Engineer: How does a binder grip a surface that mixes exposed hydrophobic side chains with acidic ones, covering the first without leaving the second short of partners? That is the problem on this barstar family protein from an unclassified Crossiella.

The target is: MTAVEHVVDGSELRTKRAVLQAFARALSFPDYFGANLDALYDCLTDLSWLPDGAHRLHWTHAEVLRRSDPAAFAGISEVLADAVAANPRLTVQVSA

The starting design, a 93-residue minibinder, is: SLVEEVEEYVREELRELKRALVPYLIEKMREEAETPEEFAELLVKRTMELFSLFLIDVRRRMIEERGVDPEDIRRVIIKVLEELAEELKRLAQ

Co-folded model of the target and the binder:
């Protein structure tokens, strides 16, 4: 049972937009993706453009956003938790 | 002792997460809840759900990088989460 790994290196990502765009690149979000939380949720609960099976998102150095924009960090974290609960194909690991 | 060091580490990690996440959740749950009882329930539930995203990595680091016994880290995490839940219930009153 092997998940495809997708890594977002957060070490220089200090804004909501930068982190959302990094997620979009790591998970190959469709071109219509607007960098906002509703769009993030929709994409994370879809993932139909990715290979069948499980996908794991690993967001490293997430403390960078937490320190620079705590509200964005909280909002993104909430979307990640909700998407994982709604989409059995998705798992998420957030690390500092 | 090692267990005391682990407990302190977990508390510090949760303190930083609490500082970032709980004010956001309070604001959102106040808008969503219809009664004080519902507010308290949502706040505790949502906070626990969000914290679990981060505790996976904390547990992994303690076991893999610090050699902490898995049962010891499990007990510490449960203890700290129970304390957080009680704190949140008091805040919701």
């Amino acid at each position: 049972m092997t998940a495809v790994e997708h890594v977002v290196d957060g070490s220089e990502l200090r804004t909501k937009r930068a982190v959302l765009q990094a997620f979009a690149r790591a998970l190959s979000f469709p071109d219509y993706f607007g960098a906002n939380l509703d769009a993030l949720y929709d994409c994370l609960t879809d993932l139909s453009w990715l290979p069948d099976g499980a996908h794991r998102l690993h967001w490293t150095h997430a403390e960078v956003l937490r320190r620079s924009d705590p509200a964005a960090f909280a909002g993104i974290s909430e979307v990640l938790a909700d998407a994982v609960a709604a989409n059995p194909r998705l798992t998420v690991q957030v690390s500092a | 002792s090692l267990v005391e060091e682990v407990e302190e580490y977990v508390r510090e990690e949760l303190r930083e997460l609490k500082r970032a996440l709980v004010p956001y959740l309070i604001e959102k749950m106040r808008e969503e809840a219809e009664t004080p009882e519902e507010f308290a329930e949502l706040l505790v539930k949502r906070t626990m759900e969000l914290f679990s995203l981060f505790l996976i990595d904390v547990r992994r680091r303690m076991i893999e990088e610090r050699g902490v016994d898995p049962e010891d880290i499990r007990r510490v995490i449960i203890k700290v989460l129970e304390e957080l839940a009680e704190e949140l219930k008091r805040l919701a009153q």

Analyst: Two binder helices lie across the site, meeting a hydrophobic patch around the target's Phe73, the acids Glu78 and Asp82, and a strand running from Val92 to Ser95. All the structures and shifts in binding here are predictions, not measurements.

Engineer: What is your verdict on changing the binder's lysine 18 to arginine, leucine 21 to tyrosine and leucine 50 to alanine together?

Analyst: Strongly unfavourable; predicted binding drops, and no reliable pose emerges. Leu21 originally rests on the target's Phe73 and Ala74, and Leu50 on its Glu78, while Lys18 has no steady partner. Tyrosine may crowd one spot and alanine hollow out another, but the effects can't be separated.

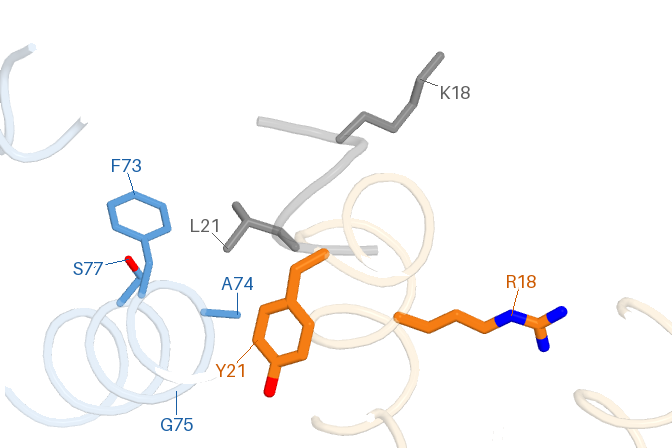
Leucine 21 to tyrosine and lysine 18 to arginine near target Phe73 and Ala74, with old side chains gray, new ones orange and target residues blue. These views use one predicted model apiece and draw its polar contacts as dashes; the discussion ignores those that don't recur across predictions.

Engineer: How do you rate phenylalanine 54 to leucine?

Analyst: Neutral, most likely. Leucine reaches the same target residues, Phe73, Ser77 and Val94, so an aromatic ring seems dispensable here. The starting design remains the current lead.

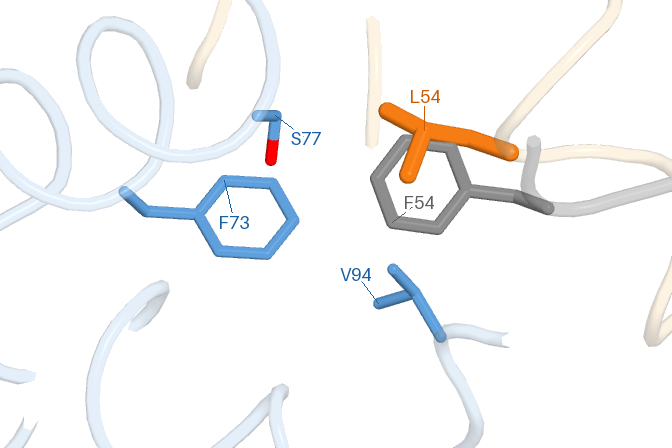
Phenylalanine 54 to leucine beside target Phe73, Ser77 and Val94.

Engineer: Any binding benefit from alanine 20 to isoleucine?

Analyst: No predicted benefit, no harm. The larger side chain keeps the target's Arg66 and trades Phe73 for Pro70, apparently an even exchange. Alanine stays.

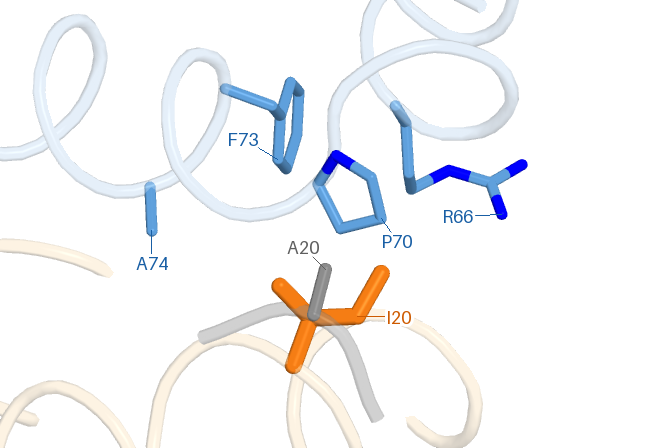
Isoleucine replacing alanine 20 near target Arg66, Pro70 and Phe73.

Engineer: Suppose leucine 50 becomes isoleucine. What happens?

Analyst: Binding would likely improve, and this mutant becomes the current lead. Leucine touches the target's Glu78, whereas isoleucine, branching nearer the backbone, also meets Ser77. The binder's Leu53 leaves Ser77 but gains a backbone hydrogen bond to target Val94, and its Glu16 and Arg46 settle against target Arg66 and Glu78, respectively. That suggests a better seat for the whole binder.

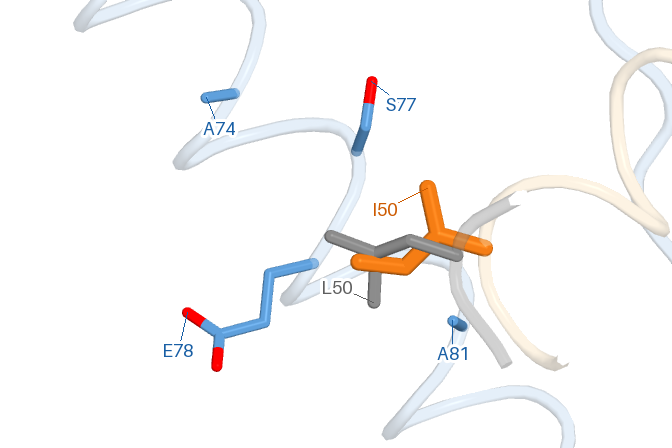
Leucine 50 to isoleucine facing target Ser77 and Glu78.

Engineer: Is aspartate 57 to glycine a gain or a loss?

Analyst: A large predicted loss. In the current lead, Asp57 lies against the target's Ser95 and hydrogen-bonds to it; glycine merely grazes Gln93. A polar anchor seems to be gone, and glycine may also loosen the helix.

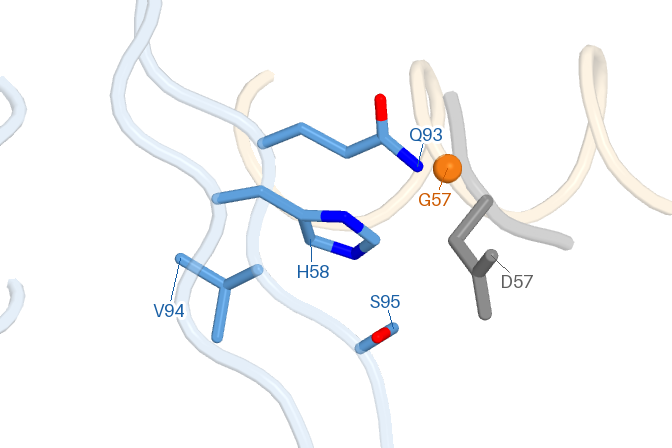
Aspartate 57 to glycine opposite target Gln93, Val94 and Ser95.

Engineer: Your verdict on arginine 46 to lysine?

Analyst: Favourable; predicted binding goes up, and this is now the current lead. Both side chains lean on the target's Glu78 and form salt bridges with Glu78 and Asp82. Positive charge suits that acidic pair, but the contacts don't explain the preference for lysine.

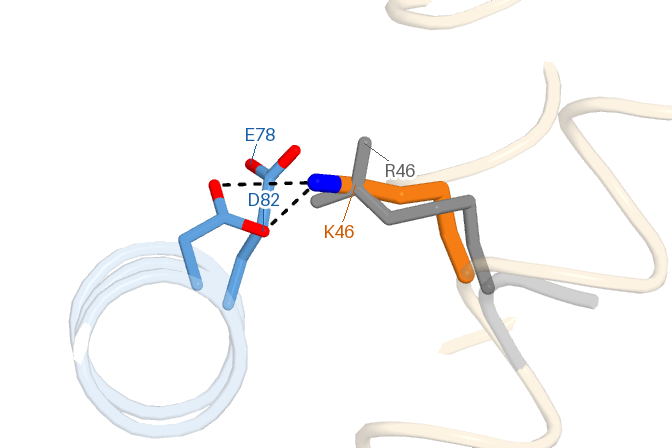
Arginine 46 to lysine beside target Glu78 and Asp82.

Engineer: How would you rate aspartate 57 to leucine?

Analyst: Very harmful, most likely, with no dependable pose. Leucine has roughly aspartate's shape but cannot accept a side-chain hydrogen bond from the target's Ser95. Taken with glycine, this suggests that the position needs polar chemistry and that filling the space is not enough.

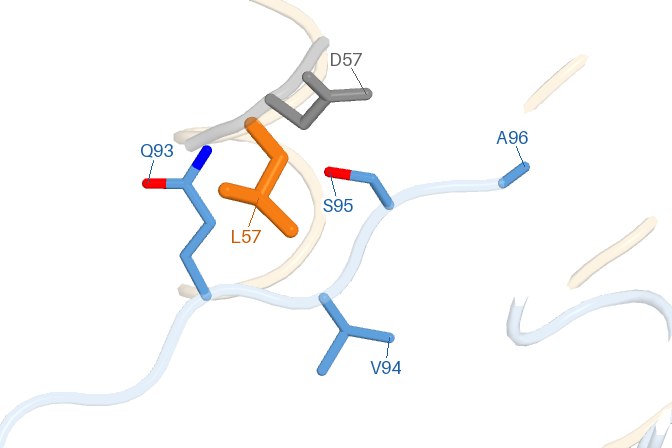
Aspartate 57 to leucine, laid onto the earlier design's pose, near target Gln93 and Ser95.

Engineer: Does arginine 15 to glycine bring any benefit?

Analyst: Neither benefit nor harm is predicted. Neither residue holds a steady contact with the target. The binder's neighbouring Glu16 slips off target Arg66 at no evident cost, and the current lead stands.

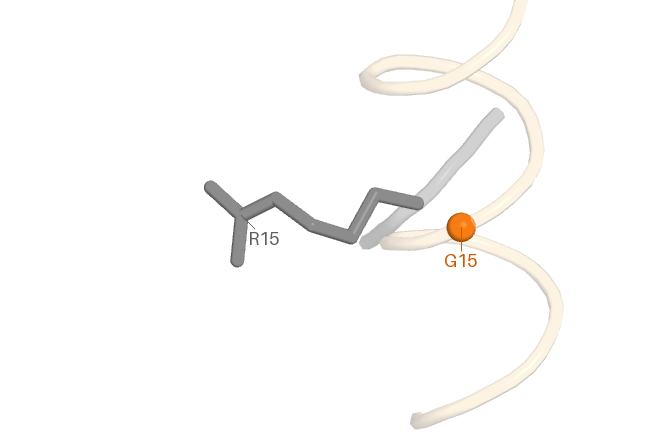
Arginine 15 to glycine, with no target residue close enough to draw.

Engineer: Suppose we combine glutamate 16 to asparagine, tyrosine 24 to isoleucine and leucine 53 to isoleucine?

Analyst: Binding would probably weaken sharply. Asn16 only brushes the target's Arg66, where glutamate rested. Tyr24 covers target Ala74, Gly75 and Glu78 and hydrogen-bonds to that acid; isoleucine reaches just Ala71 and Ala74. Ile53 keeps leucine's hydrophobic partners but loses the backbone bond to target Val94. The binder's Asp57 gains a bond to target Gln93, evidently without compensating. The lost hydrogen bonds are plausible causes, though no single change can be blamed.

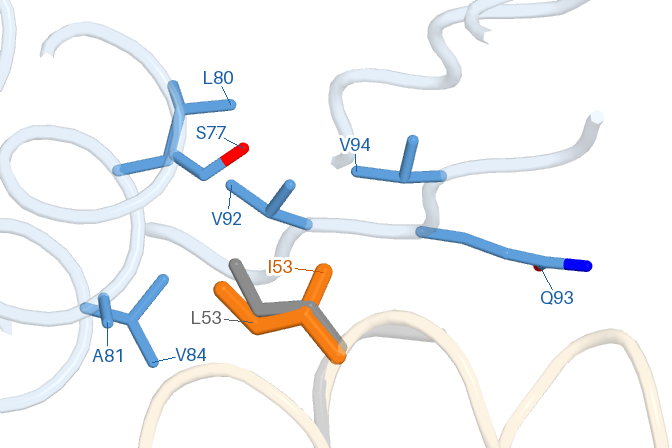
Leucine 53 to isoleucine among target Leu80, Ala81, Val92 and Val94.

Engineer: Would isoleucine 26 to methionine be a gain or a loss?

Analyst: Neither one, by prediction. Position 26 has no stable target partner with either side chain. The binder's Phe54 picks up target Ala96, but the current lead is unchanged.

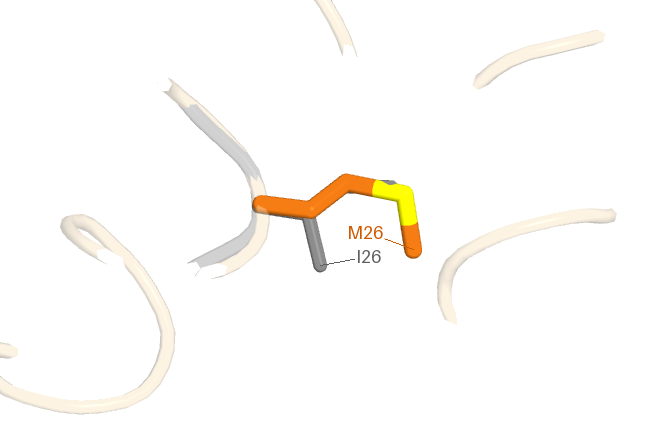
Isoleucine 26 to methionine, with no target residue near enough to show.

Engineer: What verdict do you give tyrosine 24 to histidine, lysine 28 to asparagine and aspartate 57 to threonine?

Analyst: Very unfavourable; predicted binding falls, and the binder has no convincing placement. In the current lead, Tyr24 hydrogen-bonds to the target's Glu78, Lys28 forms a salt bridge with it, and Asp57 bonds to target Ser95. The replacements are all polar, so reach and charge probably matter too, but their shares are unknown.

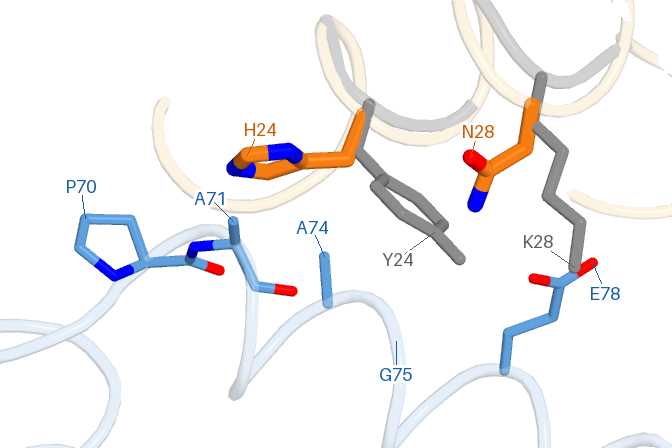
Tyrosine 24 to histidine and lysine 28 to asparagine, laid onto the earlier design's pose, near target Ala74, Gly75 and Glu78.

Engineer: Rate isoleucine 50 to tryptophan.

Analyst: Severely harmful, most likely; no trustworthy pose is found. Isoleucine fits against the target's Ser77 and Glu78, and a double ring presumably wants more room than that helix face allows.

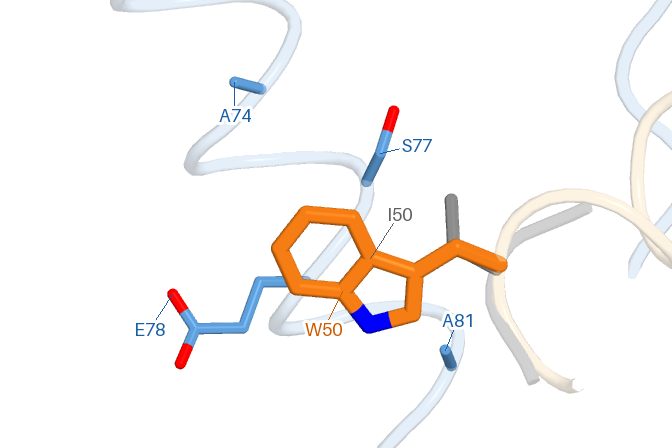
Tryptophan replacing isoleucine 50 near target Ser77, Glu78 and Ala81.

Engineer: Any benefit from leucine 17 to valine, isoleucine 26 to methionine and glutamate 49 to alanine?

Analyst: Yes, a predicted benefit, and all three enter the current lead. Valine keeps leucine's contact with the target's Phe73, and Met26, neutral alone earlier, still has no steady partner. Glu49 sits near target Asp82, like charge against like; alanine removes that and lightly touches Ala81. The binder's Glu32 also ends up clear of target Glu78, while its Leu21 loses Phe73 and its Tyr24 keeps the Glu78 hydrogen bond but not the packing. Less repulsion is a reasonable explanation, though the alanine is never tested alone.

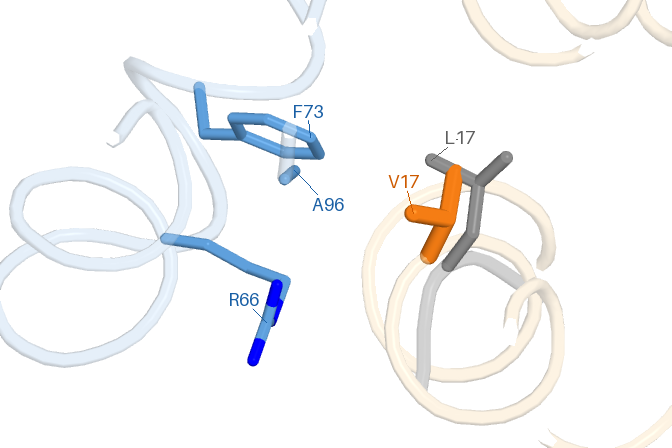
Leucine 17 to valine near target Arg66, Phe73 and Ala96.

Engineer: Suppose we introduce leucine 21 to isoleucine, arginine 30 to lysine and isoleucine 56 to glycine?

Analyst: Probably little change at all, so the current lead holds. Ile21 adds the target's Phe73 to leucine's Ala74 contact, and position 30 stays out of the interface. Gly56 gives up most of isoleucine's contact with target Gln93, which the binder's Asp57 now meets. These effects could be small, or they could cancel.

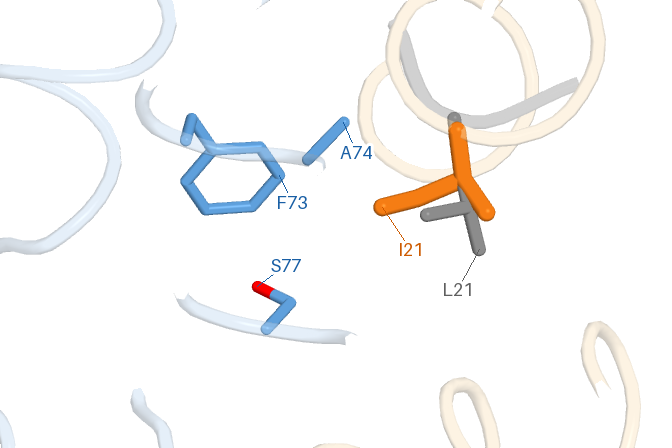
Leucine 21 to isoleucine near target Phe73, Ala74 and Ser77.

Engineer: Glutamate 8 to arginine: gain or loss?

Analyst: Neither is expected, and it isn't kept. The charge reverses, but at a position with no steady target contact before or after.

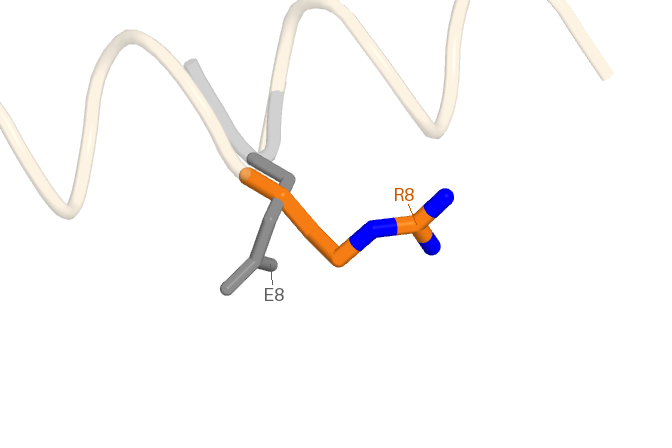
Glutamate 8 to arginine, with no target residue within drawing range.

Engineer: And your verdict on leucine 21 to isoleucine alone?

Analyst: Neutral; predicted binding is flat, and leucine stays. Isoleucine again touches the target's Phe73 as well as Ala74, while the binder's Asp57 loses its packing against target Ser95 but keeps the hydrogen bond. An added contact need not mean an improvement.

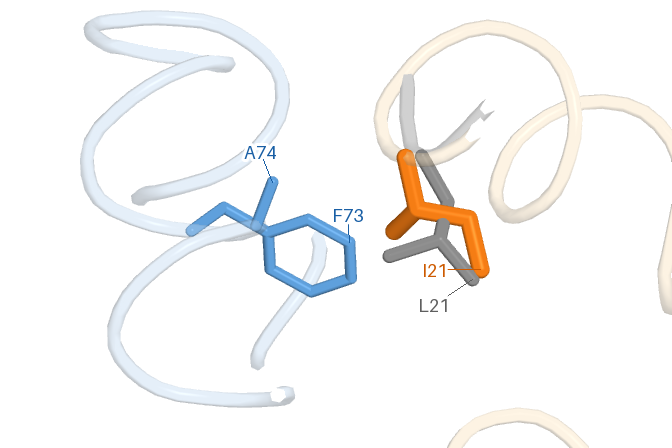
Leucine 21 to isoleucine beside target Phe73 and Ala74.

Engineer: Which design comes out best overall?

Analyst: The one carrying leucine 17 to valine, isoleucine 26 to methionine, arginine 46 to lysine, glutamate 49 to alanine and leucine 50 to isoleucine. It is predicted to bind far better than the start, with a confidently modelled interface.

Its sequence is: SLVEEVEEYVREELREVKRALVPYLMEKMREEAETPEEFAELLVKKTMAIFSLFLIDVRRRMIEERGVDPEDIRRVIIKVLEELAEELKRLAQ

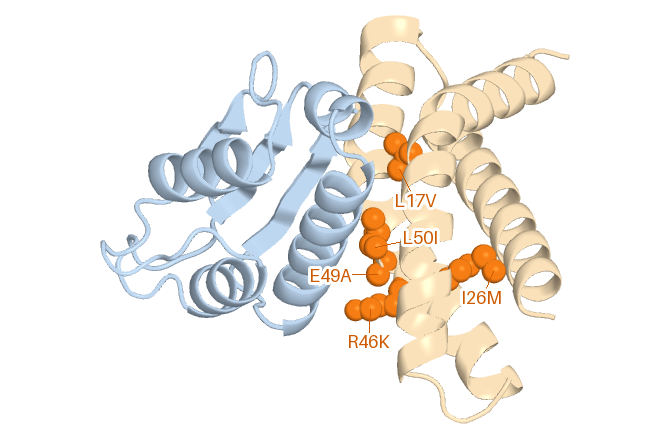
The final complex, with the target pale blue, the binder pale orange and side chains that differ from the start as orange spheres.

Engineer: So what does this target want from a binder?

Analyst: The predictions favor hydrophobic cover with well-placed polar partners around it. Binder Val17, Ala20 and Phe54 surround the target's Phe73, with Leu21 on its Ala74, and these positions tolerate some aliphatic alternatives. Position 50 is choosier, doing best with isoleucine against target Ser77 and Glu78. Binder Leu53 covers the target's Leu80, Ala81, Val92 and Val94, with a backbone bond to that last residue.

For the target's acids, the predictions favor lysine at binder position 46, bridging Glu78 and Asp82. Binder Tyr24 and Lys28 also engage Glu78 and look worth keeping, although they are only changed in combinations. Position 57 does best with aspartate, bonded to target Ser95.

Avoid tryptophan-sized bulk at 50, glycine or leucine at 57, and probably an acid at 49, next to the target's Asp82. Expect little from lone changes at positions that don't touch the target.